Substitutions in a nanobody against a histidine phosphatase family protein

The target is a histidine phosphatase family protein from Rhodobacterales, possibly a single domain of it.

Target sequence: MPQITLIRHGQANSSATDEGGYDKLSDLGRQQIRWLGAHMRANSEEFARVYAGSLTRHQQSAQEWGAQEIVTDPRLNEVRYFELSALMHEQYGIPIPRGHEAFIDHLPLTFSAWQEGKIEGAPESFHDFQSRVSDVLDDIAATGEAAIVFTSGGFIGMATRVAMGLEMGPFTRAILPILNASVHKFASHPAGLALTQFNAVPHLEHPERMHAQTNF

Starting nanobody, numbered sequentially along the chain: QVQLQESGGGLVQAGGSLRLSCTTSGFTSDLRLVSWFRQAPGEEREFVGAIIVPIDLTDYADSVKGRFTISRDNAKNTFYLQMNSLKTEDTAVYYCAAAQKAGFRYKKESAYDYWGQGTQVTVSS

Backbone model:
């Protein structure tokens, strides 16, 4: 059965206050991905196809990993969380999250409201988000080839939800700890996708690289 | 001075309906989570349903889904539990509980800082 390897992009510009300013790799983010590429080559991991979302941080991650050719698919893009947060604030007075503790509560609240259709004007529905994640993974699996995919934490969390039937609570808790440049592996079975590795950073487990284990 | 006061309990025939009220007072900041629990004689208190405010996201125990509905009236600082198609198994003391921070452990009693004293609902055959 073909294996699909999902990579969360390297660390982005975490000081940015909007999506446009956020959407590029930091120097550390580029290094995280270069270390991943070196680690995979040292272990003789090979992929027939490289996919990436159309976001700058996805394309840059695939490039820094060493991709020769990239199949770009916007269905691999992250949730537009900045927009969802703004709508939640406008419609319900929910504060824009500041800091890790606020985000822990904000994510499941926002996704629950989104799932129930309570965010008017959302750029896509929660159902459409789930569908595009399922559909692109099915298309990749249908090639029958091993694939590596550069994407984001929200996409990976939804892939995990689809594979494991996660309810909203576990789904959002799966997203929260996902590290930059982390490895997630899925095997395609007749019964659906099987999660075989989640949130692994073997390329960052050296003592001198512990500082590079970032999730923002 | 903080109070949750349940009302609206009573005797009702199976298949009937009843609406419980939970009036809130004395709070200095907004409630974010309100739920109903119930306890039948000789049993542990169990989750019935919850509402996360101000969005009004609701969830219910499987045993009451489709029959019970939580709503609220902000002008009256009151939360409601509408109970339809009542069964004898719904006989219990019903408690209102509240918290000022929303969380996804709302089925757990430990999520709630404030509790009412309960109101009896008796469903006769």

All structures and binding changes here are computed predictions, not laboratory measurements.

1. The binder's Ile55, in CDR2, rests against target Tyr92, Leu109, Ala113 and Lys118, with a backbone hydrogen bond to Lys118. Its Lys101, in CDR3, forms a salt bridge with target Asp105. Is a variant with Ile55 to Tyr and Lys101 to His worth pursuing? Result: No, predicted binding is far worse, with no reliable placement on the target. A crowded ring or a weakened charge pair could be responsible.

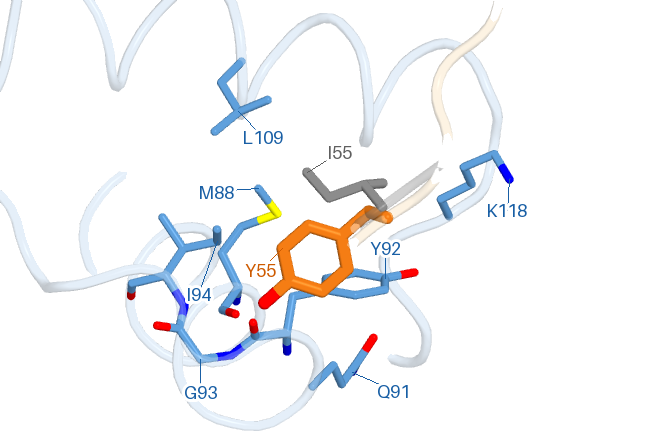
Ile55 to Tyr, overlaid on the earlier pose near target Tyr92 and Leu109, with the old side chain gray, the new orange and target residues blue. These views use one predicted model apiece and draw its polar contacts as dashes; the discussion ignores those that don't recur across predictions.

2. The binder's Pro54, in CDR2, shares target Tyr92 with its neighbor Ile55. Is binding lost with Pro54 to Lys and Ile55 to Pro? Result: Yes, predicted binding declines sharply, and no dependable complex emerges. Proline restricts the backbone and cannot donate a hydrogen bond, so moving it may distort the loop.

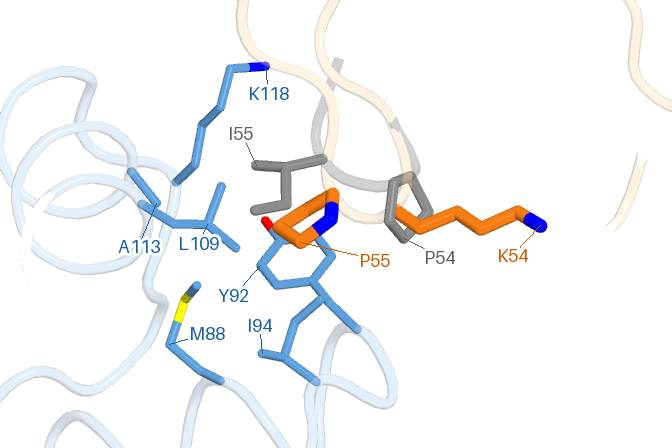
Pro54 to Lys and Ile55 to Pro, overlaid on the earlier pose near target Tyr92 and Lys118.

3. The binder's Ala102, in CDR3, grazes target Asp105, while its Ile55 lies against target Tyr92 and Leu109. In what direction, if any, would Ile55 to Phe with Ala102 to Gln move binding? Result: Steeply downward in the prediction, leaving the pose uncertain. Both side chains grow, and either may be too bulky.

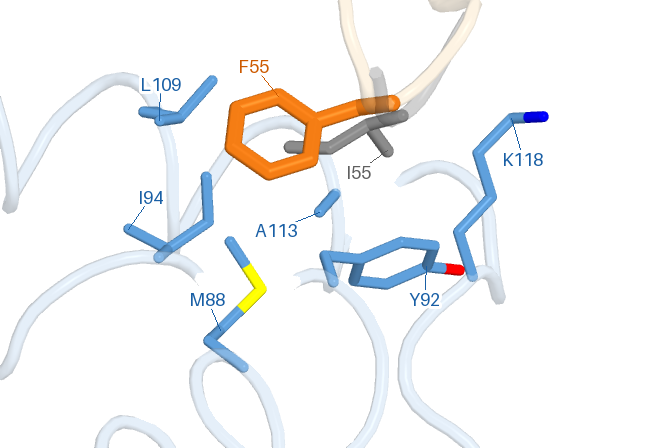
Ile55 to Phe, overlaid on the earlier pose near target Tyr92 and Leu109.

4. The binder's Phe104, in CDR3, leans on target Pro108, and its Ala102 skims target Asp105. Is Ala102 to Gly with Phe104 to Trp worth pursuing? Result: No, it is predicted to bind worse. Glycine still skims target Asp105, and tryptophan covers Pro108, Leu109 and Ser112, but binder Leu57 loses target Ala113. The larger ring may nudge CDR2 aside, or glycine may loosen CDR3.

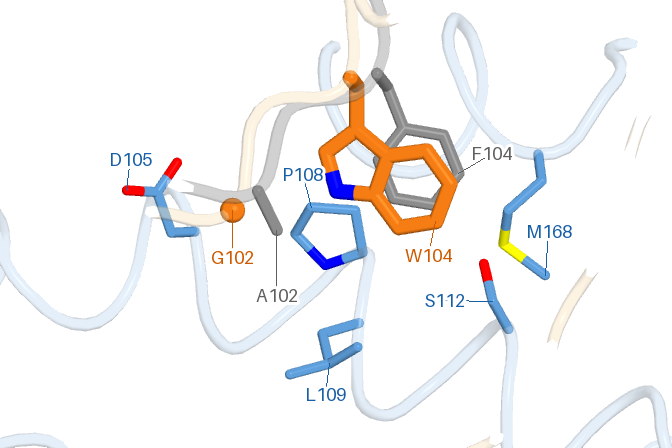
Ala102 to Gly and Phe104 to Trp near target Asp105, Pro108 and Leu109.

5. The binder's Ile55 touches the patch around target Tyr92, and its Phe104 touches target Pro108. Is binding lost with Ile55 to Ser and Phe104 to Trp? Result: Yes, modelled binding drops greatly, without a trustworthy pose. The previous round includes the same tryptophan and suffers less, which suggests that small, polar serine fills the nonpolar patch poorly.

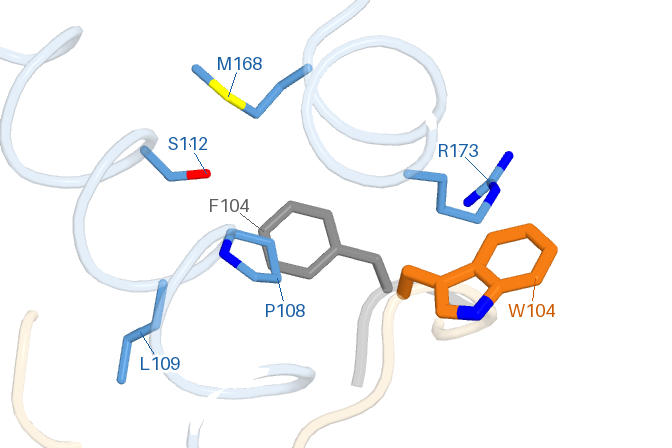
Phe104 to Trp, overlaid on the earlier pose near target Pro108 and Leu109.

6. The binder's Pro54 sits against target Tyr92. Which way, if any, would Pro54 to Lys alone move binding? Result: Far downward, as computed, with no credible placement. This version of the loop may depend on proline's rigidity.

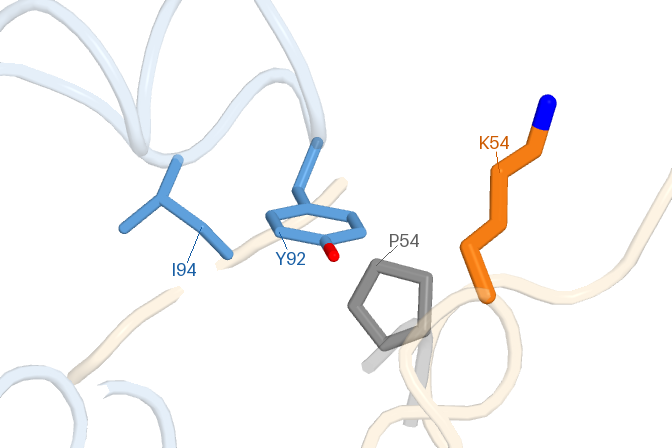
Pro54 to Lys near target Tyr92 and Ile94.

7. The binder's Phe104 lays its ring on target Pro108. Is the Phe104 to Ala variant worth pursuing? Result: No, it is expected to bind worse. Alanine only brushes target Ile104, Asp105 and Pro108, probably because a methyl group cannot replace the ring's surface.

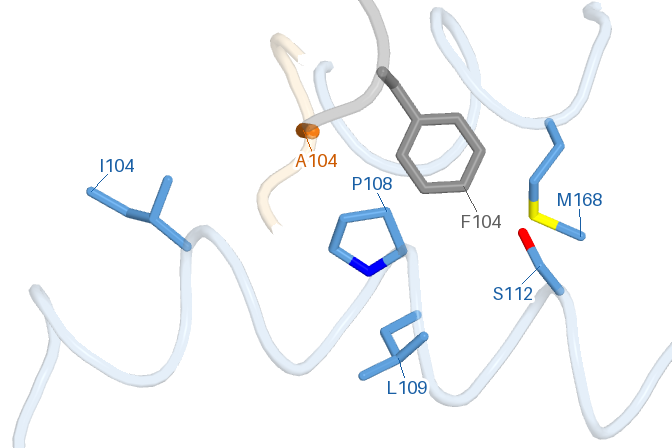
Phe104 to Ala near target Ile104 and Pro108.

8. The binder's Asp56, in CDR2, scarcely reaches target Lys118. Is binding lost with Asp56 to Gln? Result: No, a gain is predicted, and this replaces the starting nanobody as the best design so far. Gln56 makes a backbone hydrogen bond to target Lys118, and the binder shifts. Its Ile55 gains target Ile94, while its Phe104 leaves target Pro108 for Ile94 and Pro95. The benefit may come from this new nonpolar seating.

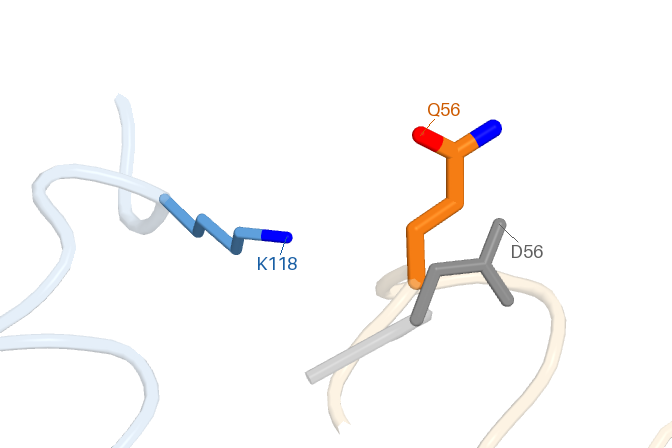
Asp56 to Gln beside target Lys118.

9. The binder's Ile55 now touches target Tyr92, Ile94 and Lys118, and its Phe104 nestles among target Ile94, Pro95, Ala102, Asp105 and His106. In what direction would Ile55 to Val with Phe104 to Met move binding, if at all? Result: Sharply downward in the model, with no reliable pose. Both remain hydrophobic, so size and shape probably matter too.

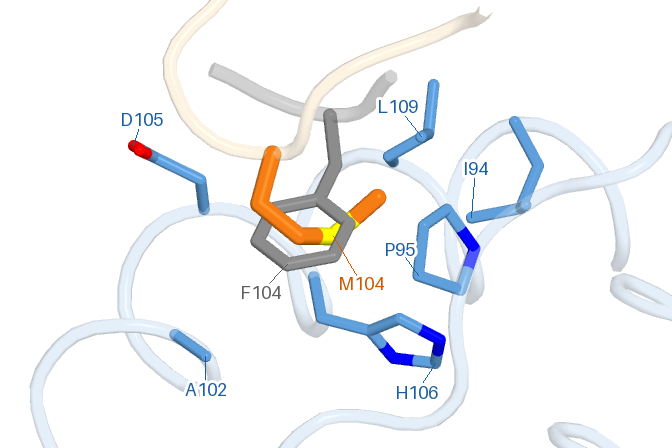
Phe104 to Met near target Ile94, Pro95 and His106.

10. The binder's Ile52, in CDR2, presses against target Leu109. Is the Ile52 to Glu variant worth pursuing? Result: No, predicted binding is much worse and the placement doubtful. Burying a charge against leucine is likely costly.

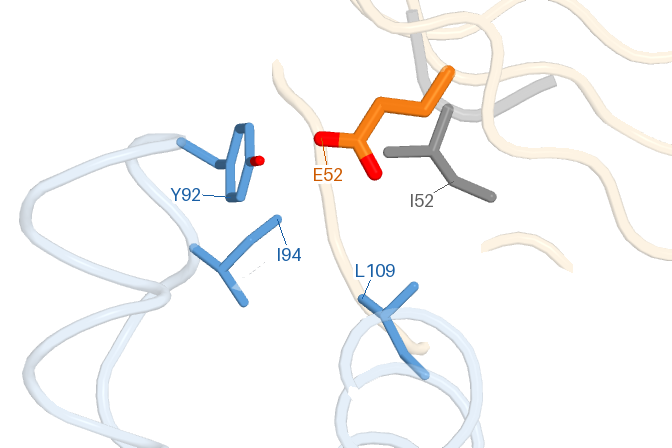
Ile52 to Glu, overlaid on the earlier pose near target Tyr92, Ile94 and Leu109.

11. The same contact, binder Ile52 against target Leu109, joins two aliphatic side chains. Is binding lost with Ile52 to Phe? Result: Yes, computed binding falls steeply, and no convincing complex forms. Taken with glutamate, this suggests that the site needs something both nonpolar and compact.

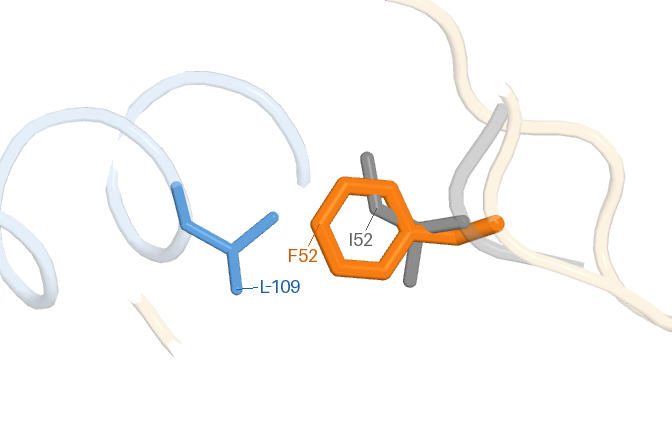
Ile52 to Phe, overlaid on the earlier pose beside target Leu109.

12. The binder's Arg105, in CDR3, lies against target Asp105 in a salt bridge and hydrogen-bonds to the backbone of target Glu101. Its Phe104 sits by target Pro95 and His106. Where, if anywhere, would Phe104 to Gly with Arg105 to Lys move binding? Result: Far downward in the prediction, with the pose unresolved. Glycine removes the ring, and lysine keeps the charge but offers fewer hydrogen bonds, so either could contribute.

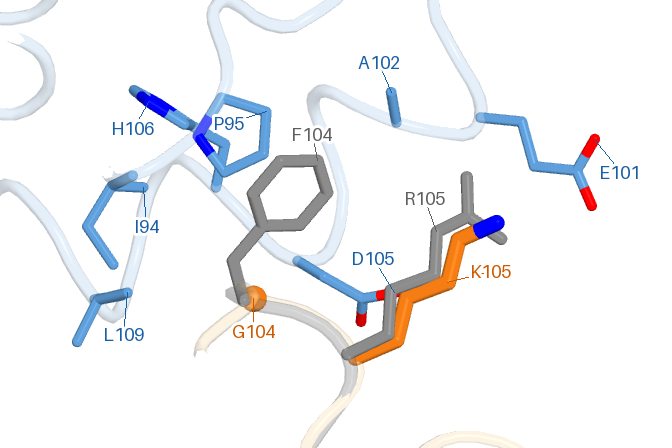
Phe104 to Gly and Arg105 to Lys, overlaid on the earlier pose near target Pro95, Glu101 and Asp105.

13. The binder's Ile55 meets target Tyr92, Ile94 and Lys118. Is the Ile55 to Met variant worth pursuing? Result: Yes, it is predicted to bind better and is carried forward. Methionine touches target Met88, Tyr92, Ile94 and Leu109, keeping the backbone hydrogen bond to Lys118. Binder Ala102 gains target Gly93, though binder Gln56 loses its hydrogen bond. A flexible, unbranched chain plausibly reaches where shorter residues and rigid rings cannot.

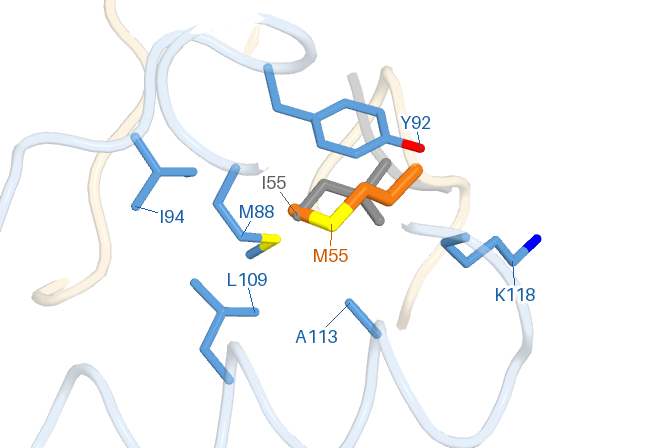
Ile55 to Met among target Met88, Tyr92, Ile94 and Leu109.

14. The binder's Pro54 still rests on target Tyr92, while its Gln56 just brushes target Lys118. Is binding lost with Pro54 to Lys and Gln56 to Asp? Result: No, modelled binding improves, and both substitutions are kept. Lys54 retains target Tyr92 and adds a hydrogen bond to the backbone of target Gln91, while the restored Asp56 makes only glancing contact. Given round 6, lysine's effect seems to depend on its surroundings, perhaps Met55 and the shifted pose.

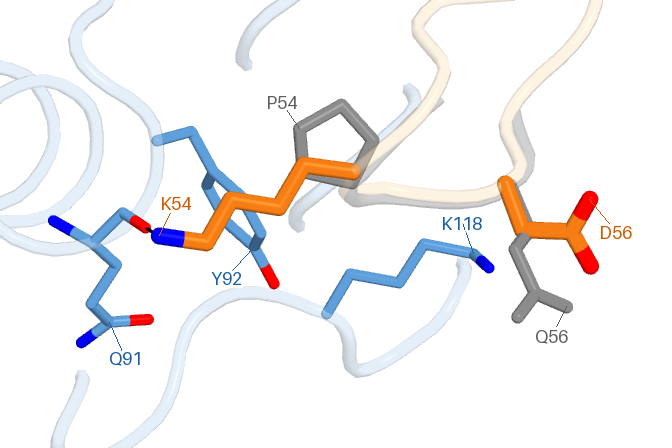
Pro54 to Lys and Gln56 to Asp near target Gln91, Tyr92 and Lys118.

15. In CDR3, the binder's Gly103 grazes target Ile94, Pro95 and Leu109, and its Tyr106 leans on that leucine. In what direction, if any, would Gly103 to Asp with Tyr106 to Phe move binding? Result: Upward, as predicted, and both join the best design so far. Asp103 settles against target Pro95 and Phe106 keeps target Leu109, although binder Arg105 no longer packs against target Asp105. Added contact, a stiffer loop or a less polar ring could each help.

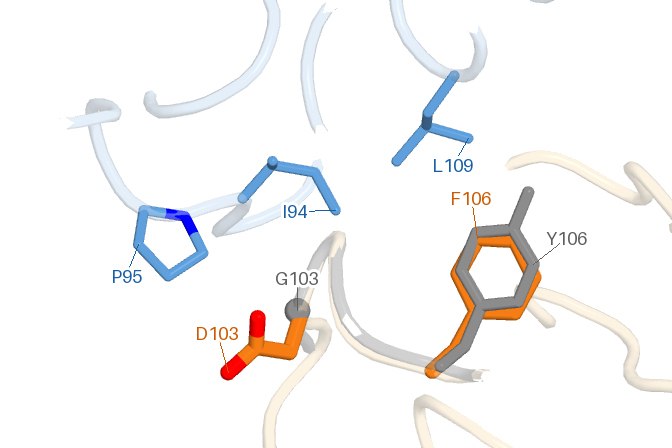
Gly103 to Asp and Tyr106 to Phe near target Ile94, Pro95 and Leu109.

16. The binder's Met55 touches target Met88 and Tyr92 and hydrogen-bonds to Lys118. Its Phe104 contacts target Ile94, Pro95, Pro97, Ala102, Asp105 and His106. Is Met55 to Pro with Phe104 to Ser worth pursuing? Result: No, expected binding is far worse. Proline keeps only target Tyr92, and serine only His106. The binder shifts, making new contacts with target Tyr92 and Ile94, but its Ile52 loses target Leu109 and its Lys54 loses both partners. Shrinking two hydrophobic anchors probably unseats it.

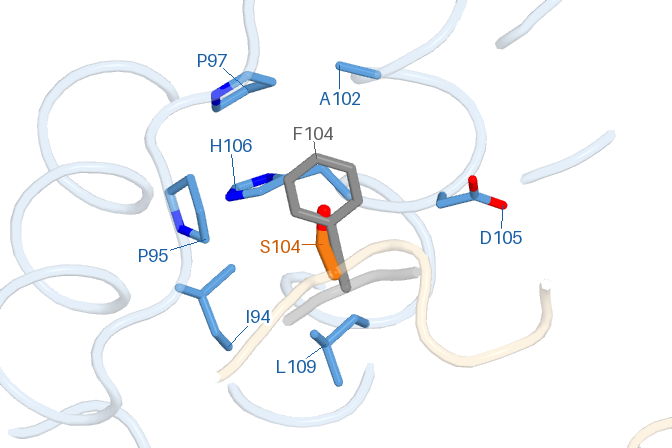
Phe104 to Ser near target Pro95, Pro97 and His106.

17. The binder's Ala102 lightly touches the target stretch from Tyr92 through Pro95. Is binding lost with Ala102 to Gln? Result: Yes, predicted binding declines greatly. Glutamine presses on target Gly93 and Ile94, and binder Leu57 and Arg105 gain packing against target Glu116 and Asp105, respectively. However, binder Asp56 loses a backbone hydrogen bond to target Lys118, and binder Asp103 loses target Pro95. The extra bulk may displace more useful contacts.

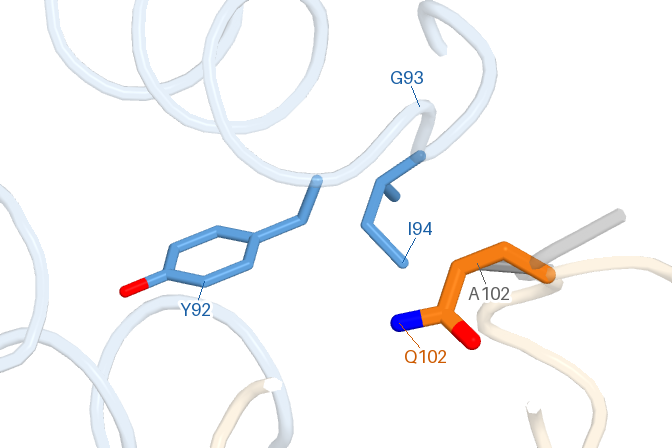
Binder Ala102 to Gln near target Tyr92, Gly93 and Ile94.

The best design overall comes from round 15 and is predicted to bind far better than the start, with a confidently modelled interface. It carries Pro54 to Lys, Ile55 to Met, Gly103 to Asp and Tyr106 to Phe, with Asp56 restored.

Final sequence: QVQLQESGGGLVQAGGSLRLSCTTSGFTSDLRLVSWFRQAPGEEREFVGAIIVKMDLTDYADSVKGRFTISRDNAKNTFYLQMNSLKTEDTAVYYCAAAQKADFRFKKESAYDYWGQGTQVTVSS

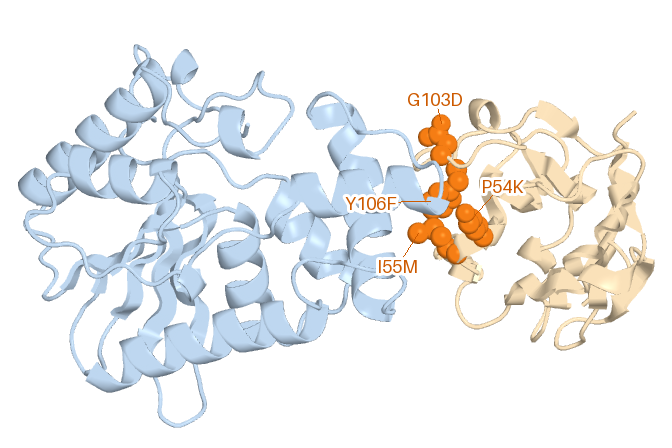
The final complex, with the target pale blue, the binder pale orange and side chains that differ from the start as orange spheres.

For this target, the predictions favor a closely fitted nonpolar core: compact Ile52 on target Leu109, flexible Met55 on target Met88 and Tyr92, and aromatic Phe104 between the target's Ile94–Pro97 loop and the helix bearing His106. Binder Leu57 adds contact with target Ser112 and Ala113, and binder Phe106 with target Leu109.

Around that core, they favor binder Lys54 reaching the backbone of target Gln91, backbone hydrogen bonds from binder positions 55 and 56 to target Lys118, and binder Asp103 against target Pro95. Lys54, Asp103 and Phe106 each enter through paired substitutions, so their separate worth is uncertain.

On the binder, the predictions argue against a negative charge or a ring at 52, extra bulk at 102, and removing the ring at 104. Rings, proline and small residues at 55 also fare poorly, though each is tried only alongside another substitution.